# Tuning a minibinder against Chitinase domain-containing protein 1

The target is Chitinase domain-containing protein 1 from Strongyloidea, possibly a single domain of it, and the binder has 63 residues. All structures and binding effects here are model predictions, not experimental findings.

Target sequence: MVQTGGETVEMLLEMLLSWGHAFRKQNLQIILPVGPPLGPDNRPTGMFTTGHFLILSQNIDYIQIMTYDYSVGDKQGVAPYDWVERSVEAVISRAKDYSGQLMVGINHYGYEYSSKSIQALNFDKYLELLKKDENKLEWDPNSKEHYLVTGSSKVYYPSLTSIEMRLNIARKYKTGAAIWDFGQGLNYFTQLL

Starting binder: MKKTIQYFLREDDKGKFRLLAIVEFDSDFIENNANKDSTYISDDGDHMLVFFKGFLPIIVKKQ

This is the structural model for those sequences.
Amino acid sequence: MVQTGGETVEMLLEMLLSWGHAFRKQNLQIILPVGPPLGPDNRPTGMFTTGHFLILSQNIDYIQIMTYDYSVGDKQGVAPYDWVERSVEAVISRAKDYSGQLMVGINHYGYEYSSKSIQALNFDKYLELLKKDENKLEWDPNSKEHYLVTGSSKVYYPSLTSIEMRLNIARKYKTGAAIWDFGQGLNYFTQLL
Amino acid sequence: MKKTIQYFLREDDKGKFRLLAIVEFDSDFIENNANKDSTYISDDGDHMLVFFKGFLPIIVKKQ
């Protein structure tokens, strides 16, 4: 994940502003994905700040913060609620007039956490696991996400409840939302729209 | 073809989300080009992804 590990929007800033200006003349819009403003300890990552947001919002139509893929080492959860909310607040608390140009990133995929690995899974694989009677669906009160207990693994996957809660963050801060990836799961999600 | 689909949503004045954009792209192209400077244009020409080595793709779409 080179984008999440080492690069900041500053490396492309001049180009992005120029492109935003040029593309608007052609009735084209830019949606820019950026790394999250806060890390797992709620400290700034340096990848994206309010300063970046204020500058880029002048020429870039929408900026999506990737408020998912939270898990590092001994912490579990794909997009813990408090981290998502504090990340949104960190960007827009001093930029409220531009809140409509921020998009809260929401995952529509999950992760299986085992002793050996963290592996992504899509909706079809999650449904296979859900159908097994021995797998237990639980709520993580710390991250506010559902997970399945399957053997010695935990599978975190968004539910209607957890997605609605993240959409309510976007509503609270008057932002948009960007949801990745709706392949097989579209019918289930449309209940929230 | 394997597709990845992103939905972009905006709130109306009543707090209900409305669809701003659907961006579909070939998952194989993304996997094969993620660490290259390259450009993907959707089959219908409605949107484009611009890839830079070390960065996530930038989405350019019609208004």

The binder's first strand pairs, backbone to backbone, with target Ala177 to Asp181, while its fifth strand pairs with target Gln29 and Ile31. Binder Phe17 rests against target Leu167, Ala170 and Arg171. Binder Val50, Phe52 and Phe55 lie along the target helix bearing Leu12, Met15 and Trp19. Each variant mutates the running best, initially this design.

Variant 1. Should we expect Phe17 to Ile, in the second strand, to leave binding intact or change it? Result: Change it, with worse predicted binding. Phenylalanine touches target Leu167, Ala170, Arg171 and Gly176, while isoleucine keeps only Arg171. The shorter, branched side chain probably cannot span this patch.

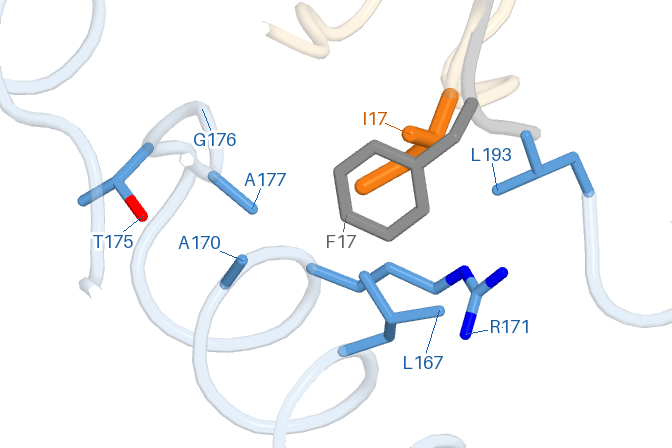
Phe17 to Ile near target Leu167, Ala170 and Arg171, with the old side chain gray, the new one orange and target residues blue. Only one of the repeated predictions is pictured each time, with dashes for its possible hydrogen bonds; a bond that most other predictions lack is treated as absent in the text.

Variant 2. Does Ile5 to Asn with Val60 to Tyr compromise binding? Result: Yes, the model says it does. In the first strand, Asn5 keeps a backbone bond to target Asp181 but loses isoleucine's packing on target Phe182 and Gly183. In the fifth, Tyr60 trades target Leu28 for Ile30. Lost nonpolar contact or added bulk could be responsible.

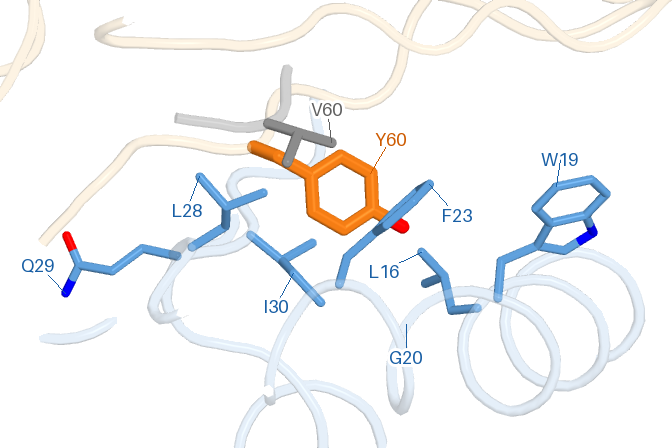
Val60 to Tyr near target Phe23, Leu28 and Ile30.

Variant 3. Claim: Phe17 to Met makes a better binder. Agree or disagree? Result: Disagree; it is predicted to be about equal, so Phe17 stays. Methionine holds target Ala170 and Arg171, though not Leu167 or Gly176. Its long, flexible chain may replace the ring better than isoleucine can.

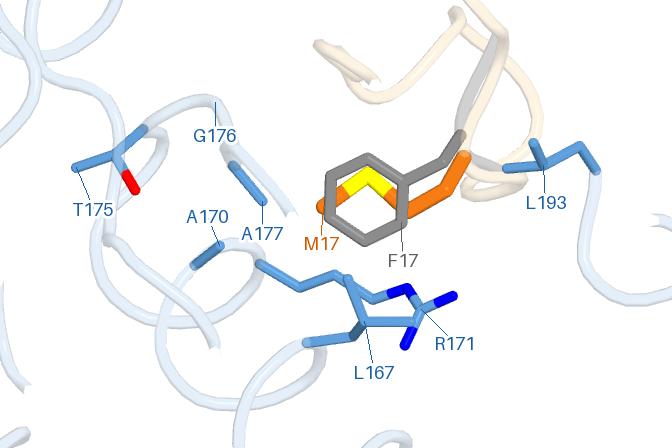
Phe17 to Met near target Ala170 and Arg171.

Variant 4. Does Thr4 to His with Ile59 to Ser loosen the hold on the target? Result: Yes, the predicted hold is greatly reduced, and the binder cannot be placed reliably. In the running best, Thr4 touches target Trp180 and Asp181, and Ile59 pairs with and packs against target Ile31. Both pairing strands change, so either mutation could be at fault.

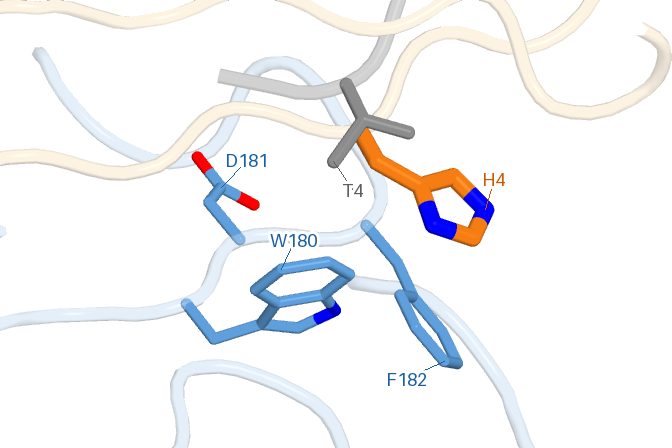
Thr4 to His near target Trp180 and Asp181.

Variant 5. Would Lys16 to Glu with Ile59 to Arg be preferred for engaging the target? Result: No, the running best is predicted to bind far better, and the variant's position is uncertain. Loop residue Lys16 only grazes target Leu193. Putting a charge against nonpolar target Ile31 seems the likelier problem, though neither mutation is tested alone.

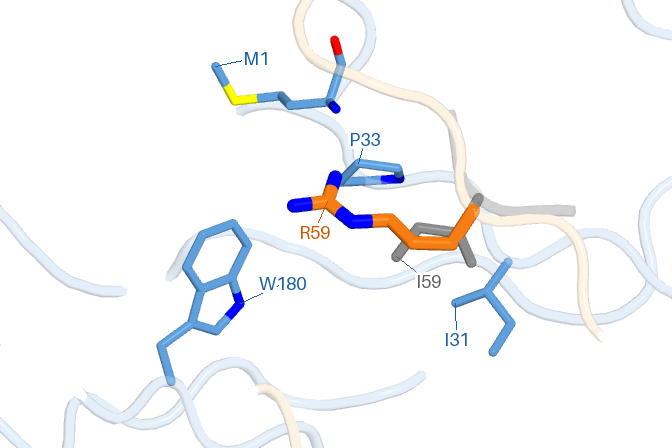
Ile59 to Arg near target Ile31, Pro33 and Trp180.

Variant 6. Should we expect Phe55 to Asn to leave binding intact or change it? Result: Leave it roughly intact in the model, and Phe55 stays. This loop phenylalanine touches target Gln3, Glu7, Met11 and Leu12, whereas asparagine makes no lasting contact. The ring apparently contributes less than its contacts suggest.

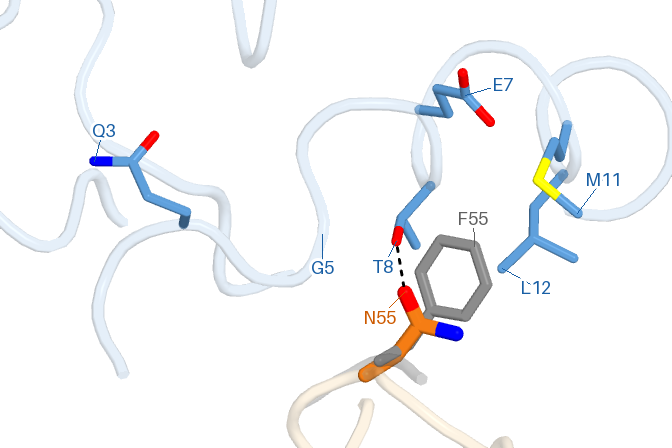
Phe55 to Asn near target Glu7, Met11 and Leu12.

Variant 7. Does Val60 to Leu with Lys61 to Gln compromise binding? Result: Yes, computed binding suffers. Like tyrosine, Leu60 keeps target Phe23 but exchanges Leu28 for Ile30. Gln61 preserves the backbone pairing with target Gln29 but loses lysine's additional hydrogen bond to it. Either change might weaken the fifth strand's fit.

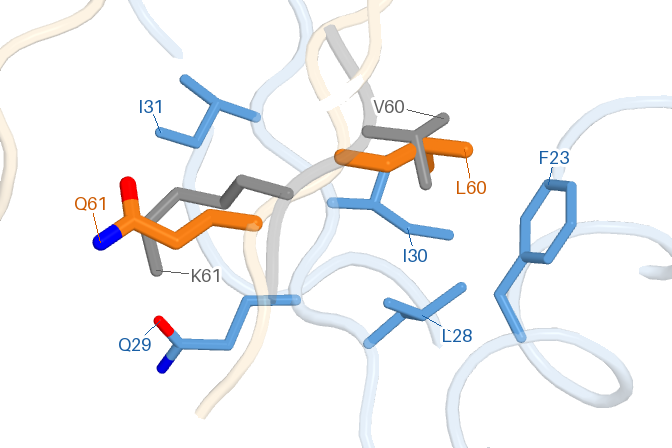
Val60 to Leu and Lys61 to Gln near target Phe23, Gln29 and Ile30.

Variant 8. Claim: Lys61 to Gln alone makes a better binder. Agree or disagree? Result: Disagree; it is predicted to bind worse. This time glutamine retains both kinds of hydrogen bond to target Gln29, so the local contacts do not explain the drop. This mutation could account for the previous result without any harm from Leu60.

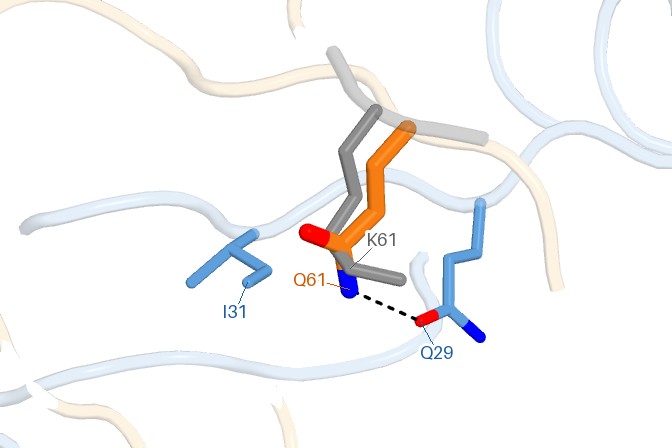
Lys61 to Gln near target Gln29 and Ile31.

Variant 9. Does Asn35 to Ile with Phe55 to Glu loosen the hold? Result: Yes, the modelled hold is much weaker, with no dependable binding position. Loop residue Asn35 has no regular target partner. Since position 55 tolerates asparagine, losing the ring is an unlikely explanation. Glu55 might repel target Glu7, or Ile35 might disturb the binder's fold.

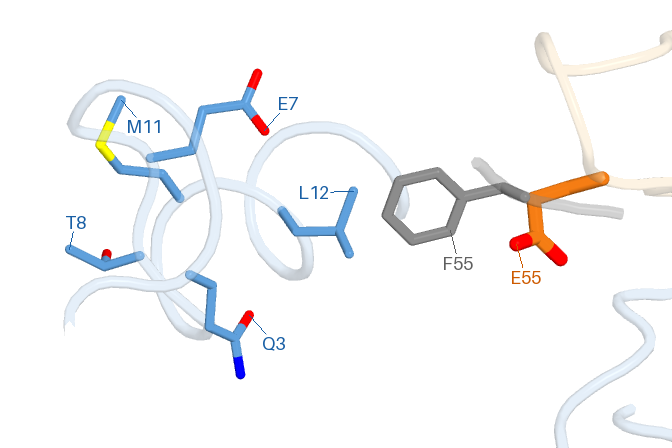
Phe55 to Glu near target Glu7, Met11 and Leu12.

Variant 10. Would Arg10 to Lys with Val50 to Thr be preferred? Result: No, the running best is expected to bind better. Arg10, in the first strand, hydrogen-bonds to target Tyr62 and the Gly100 backbone, both of which lysine merely brushes. Thr50 still meets target Trp19, but adds a polar hydroxyl. Both changes may cost something.

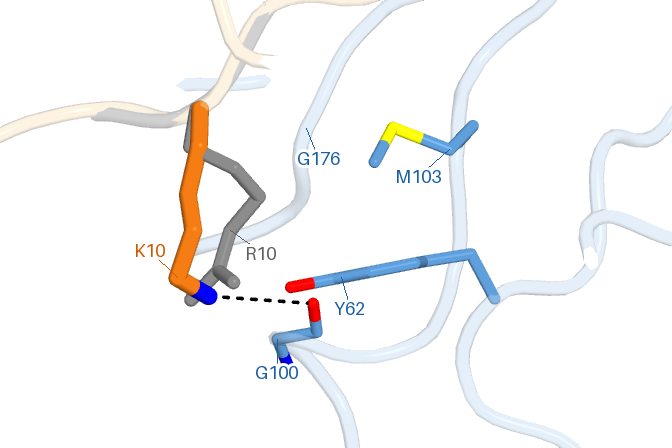
Arg10 to Lys near target Tyr62, Gly100 and Met103.

Variant 11. Should we expect Phe17 to Tyr with Phe25 to Leu to leave binding intact or change it? Result: Change it, for the worse in the model. Tyr17 gains hydrogen bonds to the backbone of target Arg171 and Thr175 but loses Ala170. Leu25 still touches target Trp180, with a smaller side chain. The new bonds apparently do not offset the pair's costs.

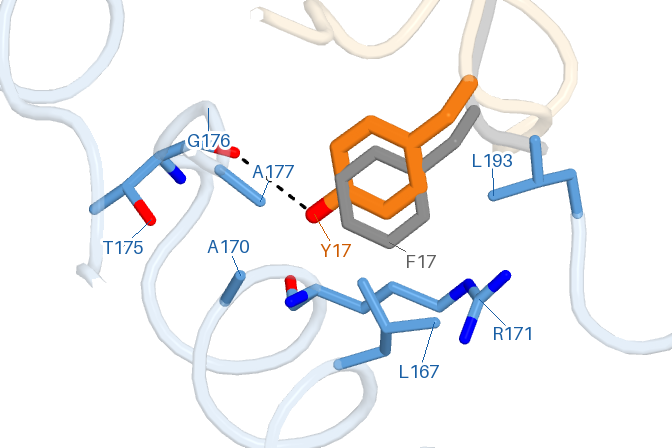
Phe17 to Tyr near target Ala170, Arg171 and Thr175.

Variant 12. Does Phe52 to Leu compromise binding? Result: No, it is a predicted improvement and becomes the running best. At this loop position, leucine keeps phenylalanine's contacts with target Met15 and Trp19 and adds Leu12. A smaller, branched side chain may settle more easily against the helix, although the first strand's contacts also adjust.

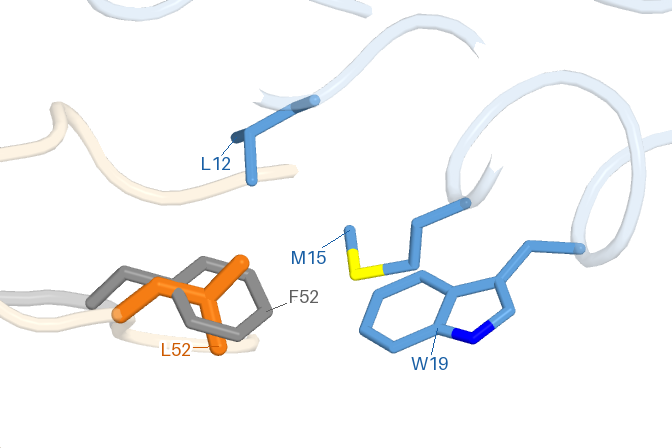
Phe52 to Leu near target Leu12, Met15 and Trp19.

Variant 13. Claim: Val50 to Ala with Ile59 to Leu makes a better binder. Agree or disagree? Result: Disagree; predicted binding is far worse, and no trustworthy arrangement emerges. Alanine trims the fourth-strand side chain that meets target Trp19. Leucine, facing target Ile31, stays nonpolar but lacks isoleucine's strand-favoring branch near the backbone. Either could matter.

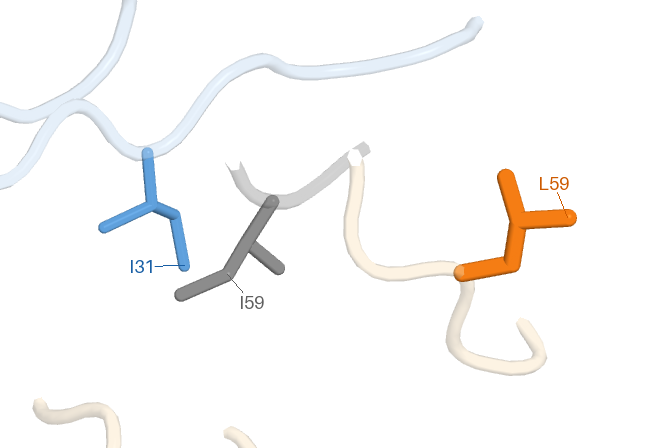
Ile59 to Leu near target Ile31, with the variant laid onto the earlier design's pose.

Variant 14. Does Lys3 to Arg with Leu9 to Ile loosen the hold? Result: No, the predicted hold becomes firmer, and both mutations carry forward. Arg3 packs on target Phe182, which lysine only skimmed. Ile9 meets target Tyr62, leaving leucine's partners, target Ala177 and Leu193. Binder Thr4 now pairs with target Asp181, and binder Gln6 with target Ile179. The first strand seems to have slid by one residue, though neither mutation can be credited alone.

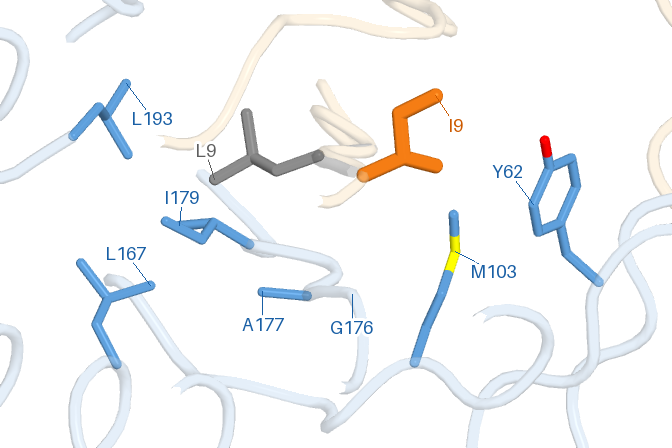
Leu9 to Ile near target Tyr62, Ala177 and Leu193.

Variant 15. Would Ile22 to Thr with Leu56 to Phe be preferred? Result: Yes, it is predicted to bind better and becomes the running best. Position 22, in the second strand, has no persistent target contact before or after. In its loop, Phe56 keeps leucine's contacts with target Pro33 and Met66 and also reaches Trp180. That aromatic packing is a plausible cause, but Thr22 may help indirectly.

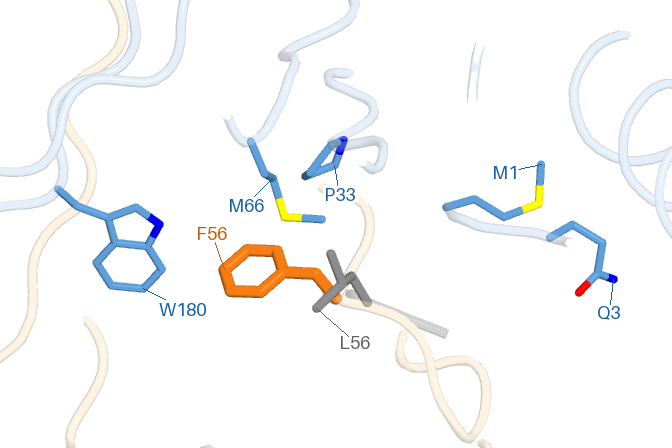
Leu56 to Phe near target Pro33, Met66 and Trp180.

Variant 16. Should we expect Asp43 to Glu with Lys62 to Arg to leave binding intact or change it? Result: Leave it essentially intact in the model, so neither is adopted. Loop position 43 stays clear of the target, and position 62 still only grazes target Asn27, Leu28 and Gln29. Keeping the same charges at peripheral sites probably alters little.

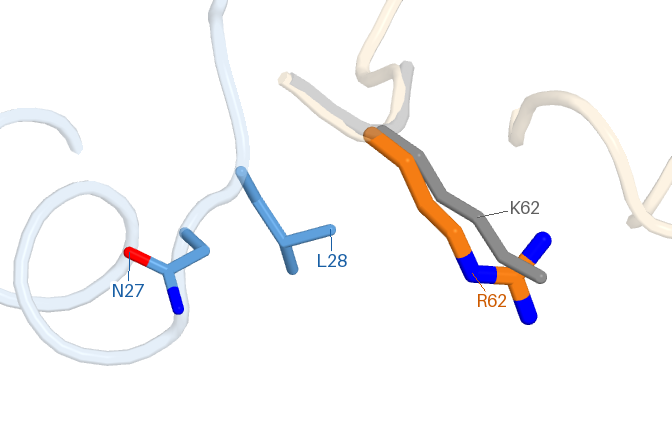
Lys62 to Arg near target Asn27 and Leu28.

Variant 17. Does Gln6 to Ala with Ile59 to Phe compromise binding? Result: Yes, predicted binding is worse. Ala6 touches target Trp180, losing glutamine's pairing with target Ile179 and packing on Leu186. Phe59 keeps target Ile31 and Pro33 and adds Trp180. The binder shifts, and its first strand appears to slip back to the earlier alignment, perhaps undoing that gain.

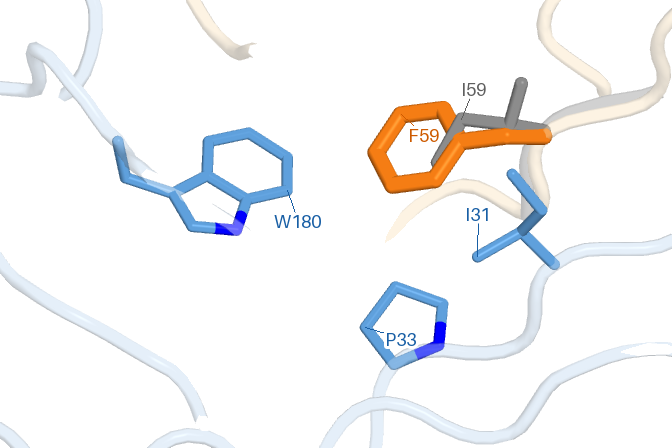
Ile59 to Phe near target Ile31, Pro33 and Trp180.

Variant 18. Claim: Tyr7 to Gln with Leu20 to Trp makes a better binder. Agree or disagree? Result: Disagree; it is computed to bind far worse. Tyr7 touches target Ile31, Gln64, Met103 and Ala178, while glutamine retains only Ile31 and Met103. Trp20 keeps target Tyr62 and reaches Gln29, as binder Lys61 and Gln63 lose hydrogen bonds to target Gln29 and Asn27. A missing ring and crowding beside the fifth strand may both contribute.

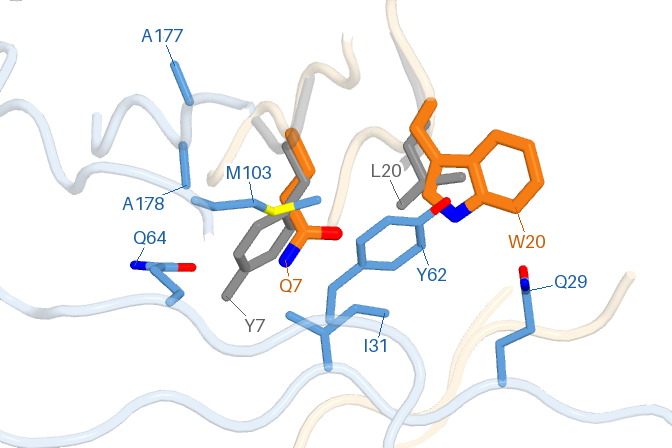
Tyr7 to Gln and Leu20 to Trp near target Gln29, Ile31, Tyr62 and Met103.

The overall best is variant 15, which combines Lys3 to Arg, Leu9 to Ile, Ile22 to Thr, Phe52 to Leu and Leu56 to Phe. It is predicted to bind far better than the starting design, with a confidently modelled interface.

Final binder: MKRTIQYFIREDDKGKFRLLATVEFDSDFIENNANKDSTYISDDGDHMLVFLKGFFPIIVKKQ

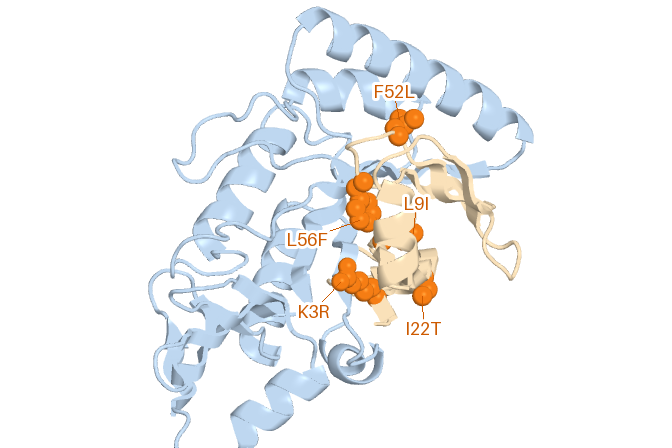
The whole final complex, with the target pale blue, the binder pale orange and side chains that differ from the start as orange spheres.

What does this target want? The predictions favor backbone pairing at two sites: binder Thr4, Gln6 and Phe8 with target Asp181, Ile179 and Ala177, and binder Ile59, Lys61 and Gln63 with target Ile31, Gln29 and Asn27.

Around these strands, they favor fitted nonpolar side chains. Binder position 17 suits phenylalanine or methionine against target Ala170 and Arg171, and position 52 suits leucine against target Met15. The best design also sets Tyr7 against target Ile31 and Met103, Val50 against target Trp19, and Phe56 against target Pro33, Met66 and Trp180. Binder positions 43 and 62 accept swaps of like charge, and position 55 accepts asparagine.

The clearest substitutions to avoid are isoleucine at binder position 17 and glutamine at 61, each predicted to weaken binding on its own. Ile59 is also worth keeping, since every variant replacing it fares worse, though always alongside a second mutation. Finally, the predictions favor preserving the first strand's final alignment, and an extra contact or hydrogen bond elsewhere does not guarantee a gain.